# A guided walk through a predicted binder for a Tox-SHH domain protein

The target was a Tox-SHH domain-containing protein from the bacterium Photorhabdus; the sequence used may be only one domain of it. The binder was a minibinder of 94 residues.

Target sequence: MQNPTGWVDPFGLECKNPHGYKAGDVDLHGNLSPGVNRAPGHSNTKADNLVQSHHPIQDHWAKKRIKGYRRNSAPATLLHSTSGMPHAQISAAQRTRRAMPGGWDKTLKEEFHTSYREMIDAGVPQAQARKALGDAYKYFDKLRGANKNNPFFDI

Starting binder sequence: DKSHELIIKEKEVPLGDYSVDATRFINGKGTPLSIVIIIRDKNGKVIKSVQFDPDDPNYIEKIKKVFEKEFGKDNKEYKEFDKEKLEKLIDKLQ

Every structure and every change in binding described here was computed by a model that judges predicted interfaces; none of it was measured in a laboratory.

The site lay mostly on helices of the target. It mixed positive side chains (K109, R117, R130, K138) with aromatic and nonpolar ones (Y116, I120, L133, Y137), plus H113 and the acids D121 and D141. The binder met it with four strands and nearby loops. In the starting model, the binder's L6, I8, F25, L33, V36 and I38 supplied nonpolar packing. Its E10 formed a salt bridge with the target's R130, D53 and D55 did so with K109, and S49 and Q51 made hydrogen bonds. Each design below changed two binder residues of the best design so far.

## 1. E to Y at position 5, L to M at position 33

This design was a poorer predicted binder than the starting one, so neither replacement was kept. E5, in a loop, had packed on the target's K138, and L33, on strand 3, on K109 and I155. The model did not place either new side chain reliably. M is nonpolar like L, and the contacts do not explain the loss.

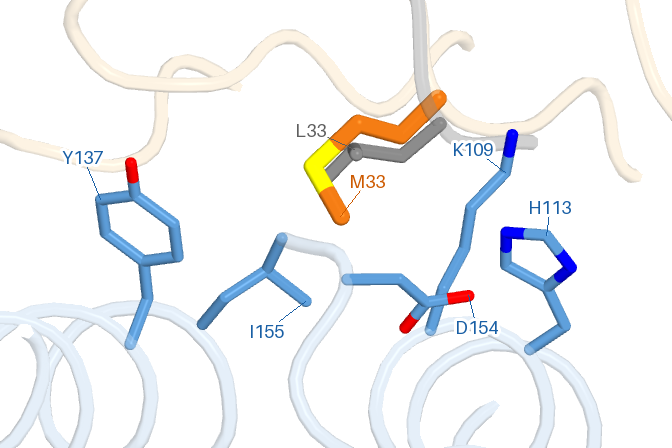
L to M at position 33, with the old side chain in gray, the new one in orange and the target's K109, H113, Y137, D154 and I155 in blue. Throughout, dashed lines are the polar contacts of just the one model drawn; only those that persist from model to model count as bonds in the text.

## 2. E to W at position 5, L to K at position 33

The predicted effect was strongly negative, and the starting design remained the best design so far. The same two contacts were at stake: E5 with the target's K138, and L33 with K109 and I155. The new side chains could not be positioned with any certainty. One possible reason is that K33 brought a positive charge towards K109, which is also positive, in place of a nonpolar side chain.

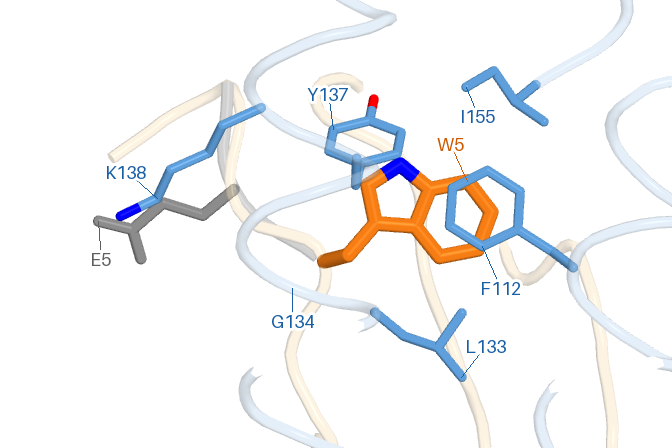
E to W at position 5, laid onto the earlier design's pose, near the target's L133, G134, Y137 and K138.

## 3. I to D at position 8, Q to S at position 51

Together these were computed to be highly unfavorable, and both were dropped. On strand 1, I8 had packed on the target's R130. On strand 4, Q51 had packed on H113 and R117 and made a hydrogen bond to T114. The new contacts were too uncertain to read. S is much shorter than Q, so it may have reached the target less well; D8 may also have contributed, and the pair cannot be separated.

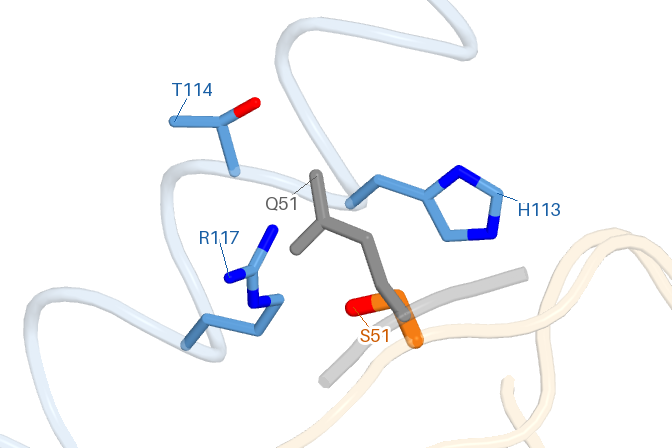
Q to S at position 51, with the target's H113, T114 and R117.

## 4. D to P at position 21, R to W at position 40

This design was a far poorer predicted binder, and the starting design still led. Both positions sat at the edge of the contact area: D21, on strand 2, came only slightly near the target's Q126, and R40, on strand 3, only slightly near I120 and Q126. No dependable position emerged for P21 or W40. W is bulkier than R and has no charge, which may have suited this edge poorly.

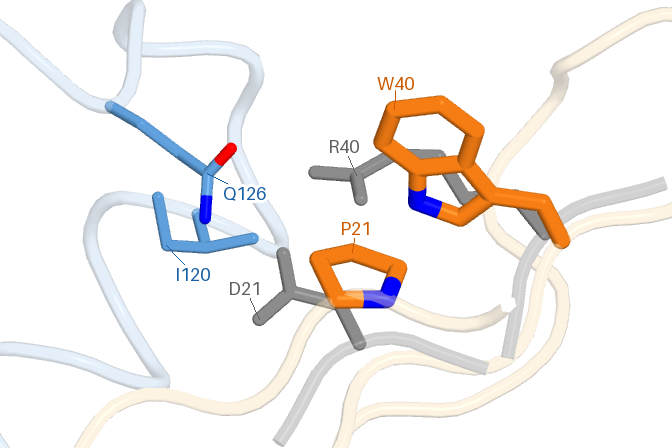
R to W at position 40 and D to P at position 21, laid onto the earlier design's pose, with the target's I120 and Q126.

## 5. E to D at position 5, D to E at position 21

The predicted effect was negative, and the best design so far did not change. Yet the contacts looked richer on paper. D5 formed a salt bridge with the target's K138, where E5 had only packed. E21 made hydrogen bonds to Y116 and Q126 and a salt bridge with R130, where D21 had made little contact. These gains do not account for the result; they show that more polar contacts need not mean a better prediction.

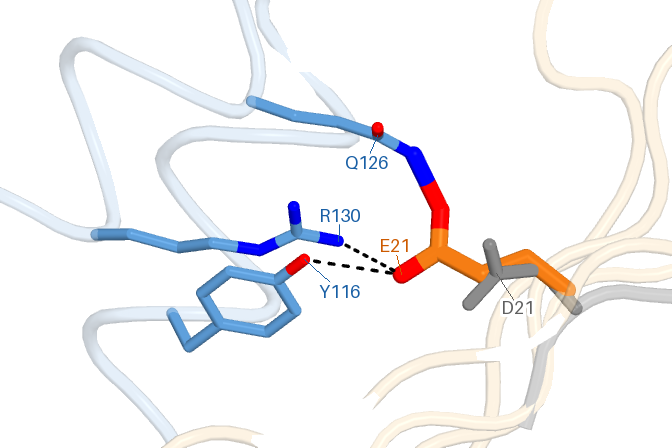
D to E at position 21, with the target's Y116, Q126 and R130.

## 6. K to R at position 29, L to R at position 33

Here too the design was a poorer predicted binder, and it was set aside. K29, in a loop, had stood close to the target's R144, a pairing of like charges that R29 would not relieve. L33 had packed on K109 and I155. Where the new side chains settled was unclear. As with K33, a positive charge near K109 may have been unwelcome.

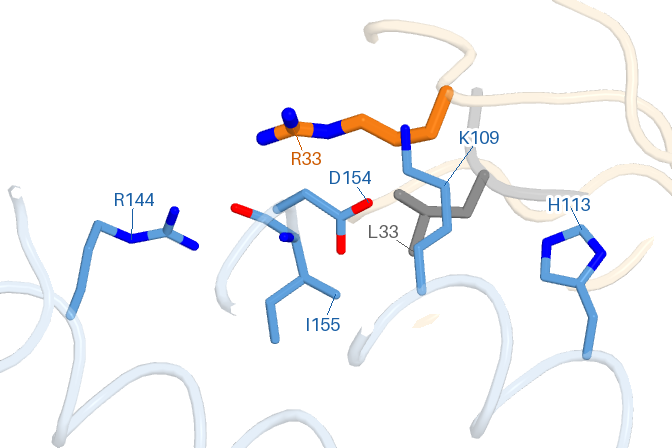
L to R at position 33, with the target's K109, H113, R144, D154 and I155.

## 7. S to H at position 34, V to Y at position 50

Computed to be strongly unfavorable, this pair was not carried forward. S34, on strand 3, had packed on the target's H113, while V50, on strand 4, had only brushed R117. The model left the new contacts unresolved. Both replacements were larger than the residues they replaced, so crowding is a plausible cause, though not a demonstrated one.

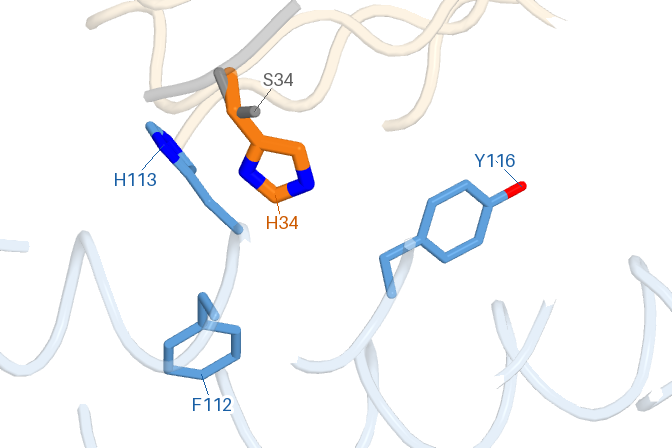
S to H at position 34, with the target's F112, H113 and Y116.

## 8. D to L at position 21, V to Q at position 36

This design was a better predicted binder than the starting one, and both replacements were carried forward. The pose shifted. Q36, on strand 3, packed on the target's H113, where V36 had packed on Y116; L21 came only slightly near R117. Elsewhere, L6 gained packing on F112, and I8 gained packing on Y116 and a backbone hydrogen bond to R130. In exchange, E5 lost K138, E10 its salt bridge with R130, and F25 its packing on Y116. A polar side chain may suit the neighborhood of H113, but the two replacements were never tested apart.

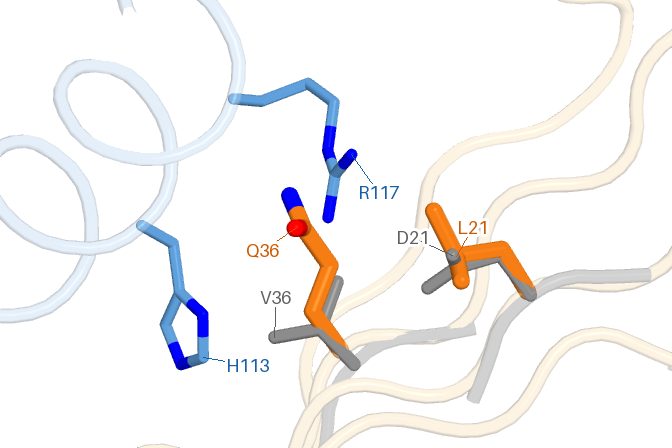
V to Q at position 36 and D to L at position 21, with the old binder laid onto the new pose and the target's H113 and R117.

## 9. L to E at position 21, F to Y at position 25

Against the new best design so far, the predicted effect was strongly negative, so L21 and F25 stayed. L21 had made slight contact with the target's R117, and F25, also on strand 2, had packed on F112 and H113. Neither replacement had a trustworthy placement. Y adds a polar group to an otherwise similar ring, which may not have suited this packing; E21 may equally have been the cause.

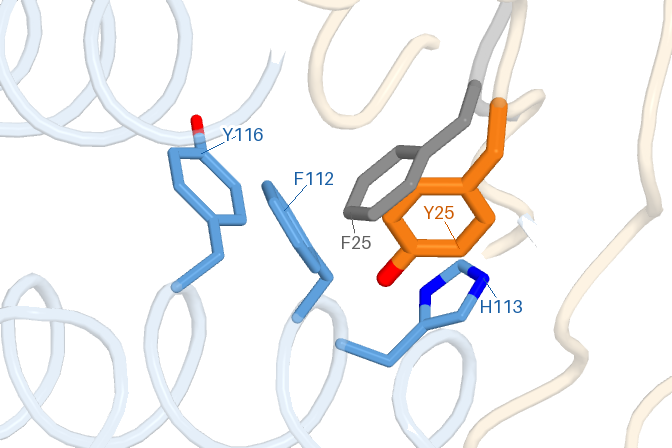
F to Y at position 25, laid onto the earlier design's pose, with the target's F112, H113 and Y116.

## 10. Q to Y at position 36, Q to E at position 51

Both Q residues were retained, because this design was a much poorer predicted binder. Q36 had packed on the target's H113, and Q51 on E110 and H113. How the new side chains would have met the target could not be told. E51 would have carried a negative charge towards E110, also negative, and that repulsion is a reasonable suspect.

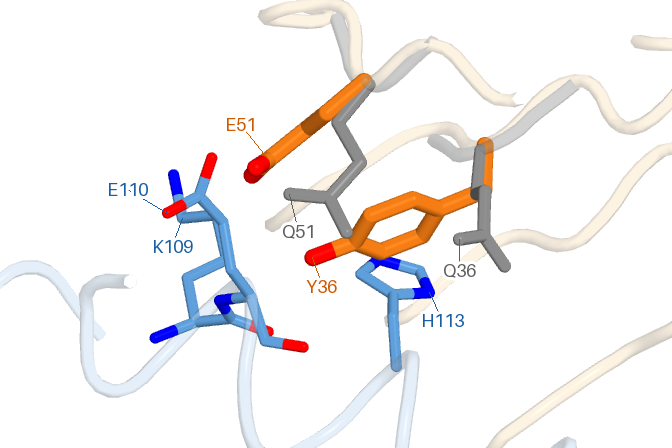
Q to E at position 51 and Q to Y at position 36, laid onto the earlier design's pose, with the target's K109, E110 and H113.

## 11. T to A at position 23, D to R at position 74

The pair was computed to be favorable, and it was added to the best design so far. T23, on strand 2, had packed on the target's Y116 and made a hydrogen bond to R117. A23 kept the packing and lost the hydrogen bond. Position 74, in a loop, had no steady target contact before or after. The pose shifted: H4 gained packing on D141, and E10 gained packing and a hydrogen bond at Q126, while losing its salt bridge with R117. L6 lost packing on L133, and I8 its backbone hydrogen bond to R130. The small nonpolar A may sit well beside Y116, but R74's share is unknown.

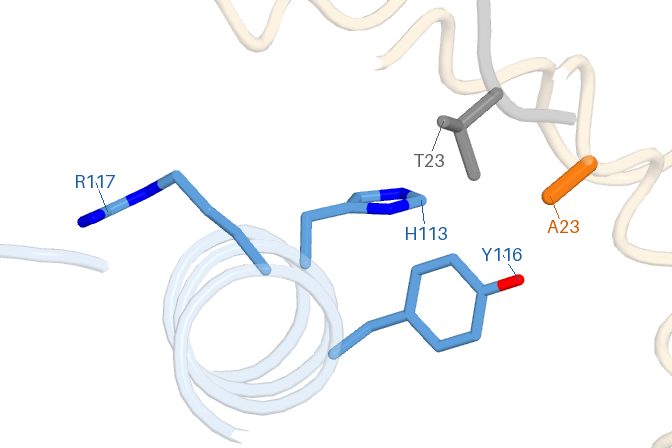
T to A at position 23, with the target's H113, Y116 and R117.

## 12. R to Q at position 24, F to E at position 81

Again the predicted effect was positive, and both replacements were kept. Position 24 lay on strand 2 and position 81 on helix 2, and neither touched the target steadily before or after. The contacts therefore do not explain the gain, nor do they show which replacement brought it.

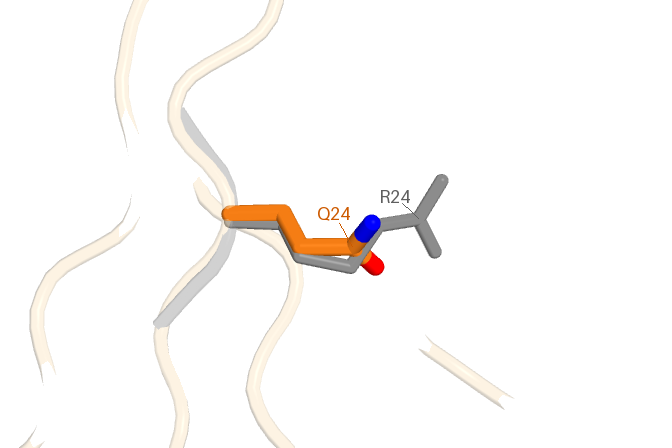
R to Q at position 24, where no target residue is close enough to be drawn.

## 13. S to G at position 3, S to G at position 49

This design was a far poorer predicted binder, so both S residues stayed. S3, in a loop, had lightly approached the target's Y137, and G3 did much the same, also nearing D141. On strand 4, S49 had packed on R117, but G49 hardly reached it. L6 exchanged packing on G134 for F112, and Q36 gained a hydrogen bond to R117. G has no side chain to pack with, which may explain part of the loss at position 49.

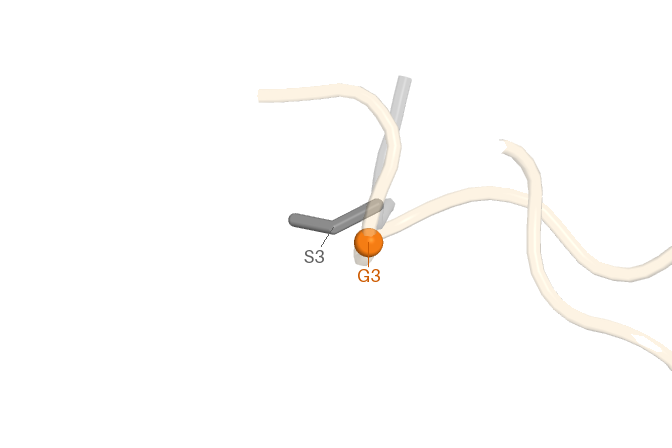
S to G at position 3, where no target residue is close enough to be drawn.

## 14. E to Q at position 10, E to A at position 12

A plain loss was predicted, and E10 and E12 were retained. On strand 1, E10 had formed a salt bridge with the target's R130, hydrogen bonds to Y116 and Q126, and packing on Q126 and R130. In a different pose, Q10 instead met Y137 and R144, with hydrogen bonds to both. E12's slight contact with Q126 vanished with A12. Q is neutral and cannot replace E10's salt bridge, a likely part of the cost.

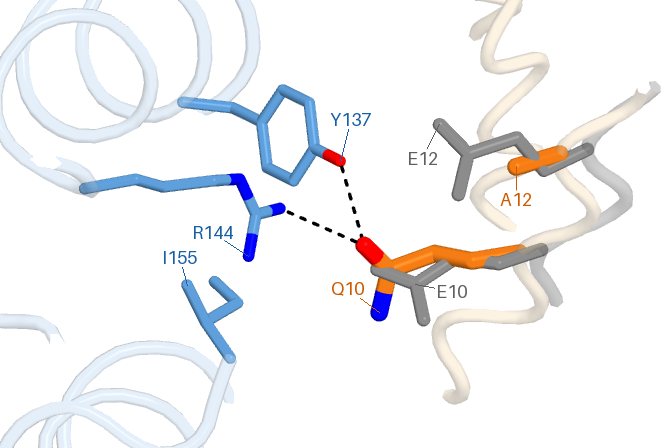
E to Q at position 10 and E to A at position 12, with the old binder laid onto the new pose and the target's Y137, R144 and I155.

## 15. H to Y at position 4, S to Y at position 34

Computed to be highly unfavorable, these replacements went no further. H4, in a loop, had packed on the target's D141 and made a hydrogen bond to it; S34 had made a hydrogen bond to H113. The model gave no clear view of either Y. At position 34, Y is much larger than S, so crowding is again possible, as it was with H34.

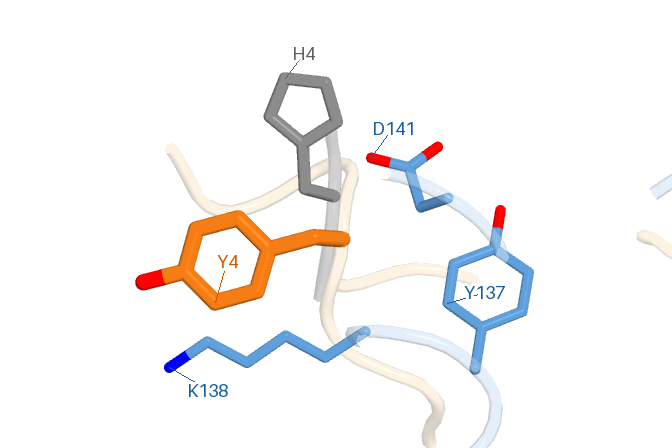
H to Y at position 4, with the target's Y137, K138 and D141.

## 16. E to H at position 10, S to P at position 49

The predicted effect was strongly negative, and the best design so far stood. The pose was different: H10 made only faint contact with the target's Y137 and I155, and P49 packed on K138 instead of R117. H10 lacks the negative charge that E10 had offered R130, which may have contributed alongside the change at position 49.

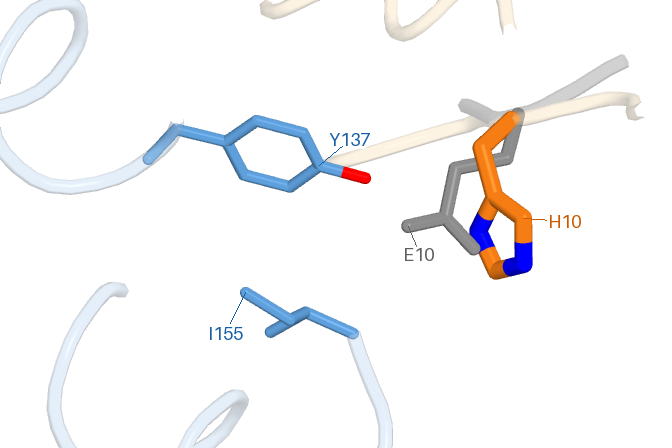
E to H at position 10, with the old binder laid onto the new pose and the target's Y137 and I155.

## The overall best design

The best design overall was the one reached with Q24 and E81, which also carried L21, Q36, A23 and R74. It was a far better predicted binder than the starting design.

Final binder sequence: DKSHELIIKEKEVPLGDYSVLAAQFINGKGTPLSIQIIIRDKNGKVIKSVQFDPDDPNYIEKIKKVFEKEFGKRNKEYKEEDKEKLEKLIDKLQ

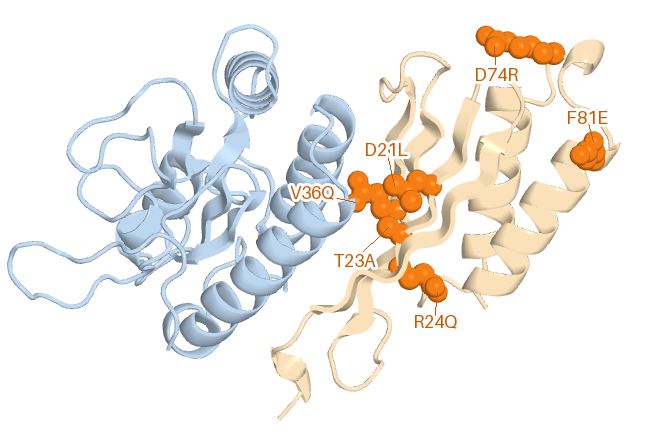
The whole final complex, with the target in pale blue, the binder in pale orange and the side chains that differ from the start as orange spheres.

## What this target wants from a binder

The predictions favor a nonpolar core with well-placed polar contacts around it. In the final model, the binder's I8, L21, A23, F25 and I38 all packed on the target's Y116, and L6 packed on G134 and Y137. L33 also packed on Y137, and every replacement tried there (M, K or R) came in a poorer design. L at position 21 arrived with a gain, while designs with P or E there did worse.

Near H113, the predictions favor Q at positions 36 and 51 and a small S at position 34. Larger H or Y at position 34 appeared only in much poorer designs, as did S or E at position 51. Beside R117, S49 is the safer choice, since designs with G or P fared badly.

For charge, E10 is worth keeping opposite R130: neither Q nor H served as well in the designs tried. K45 is worth keeping too, for its predicted salt bridge with D121, though it was never varied. Positive charge at position 33, near K109, is best avoided, as is negative charge at position 51, near E110.

These lessons remain tentative, because replacements always came in pairs. The gain with Q24 and E81, away from the interface, is also a reminder that contacts alone do not explain every prediction.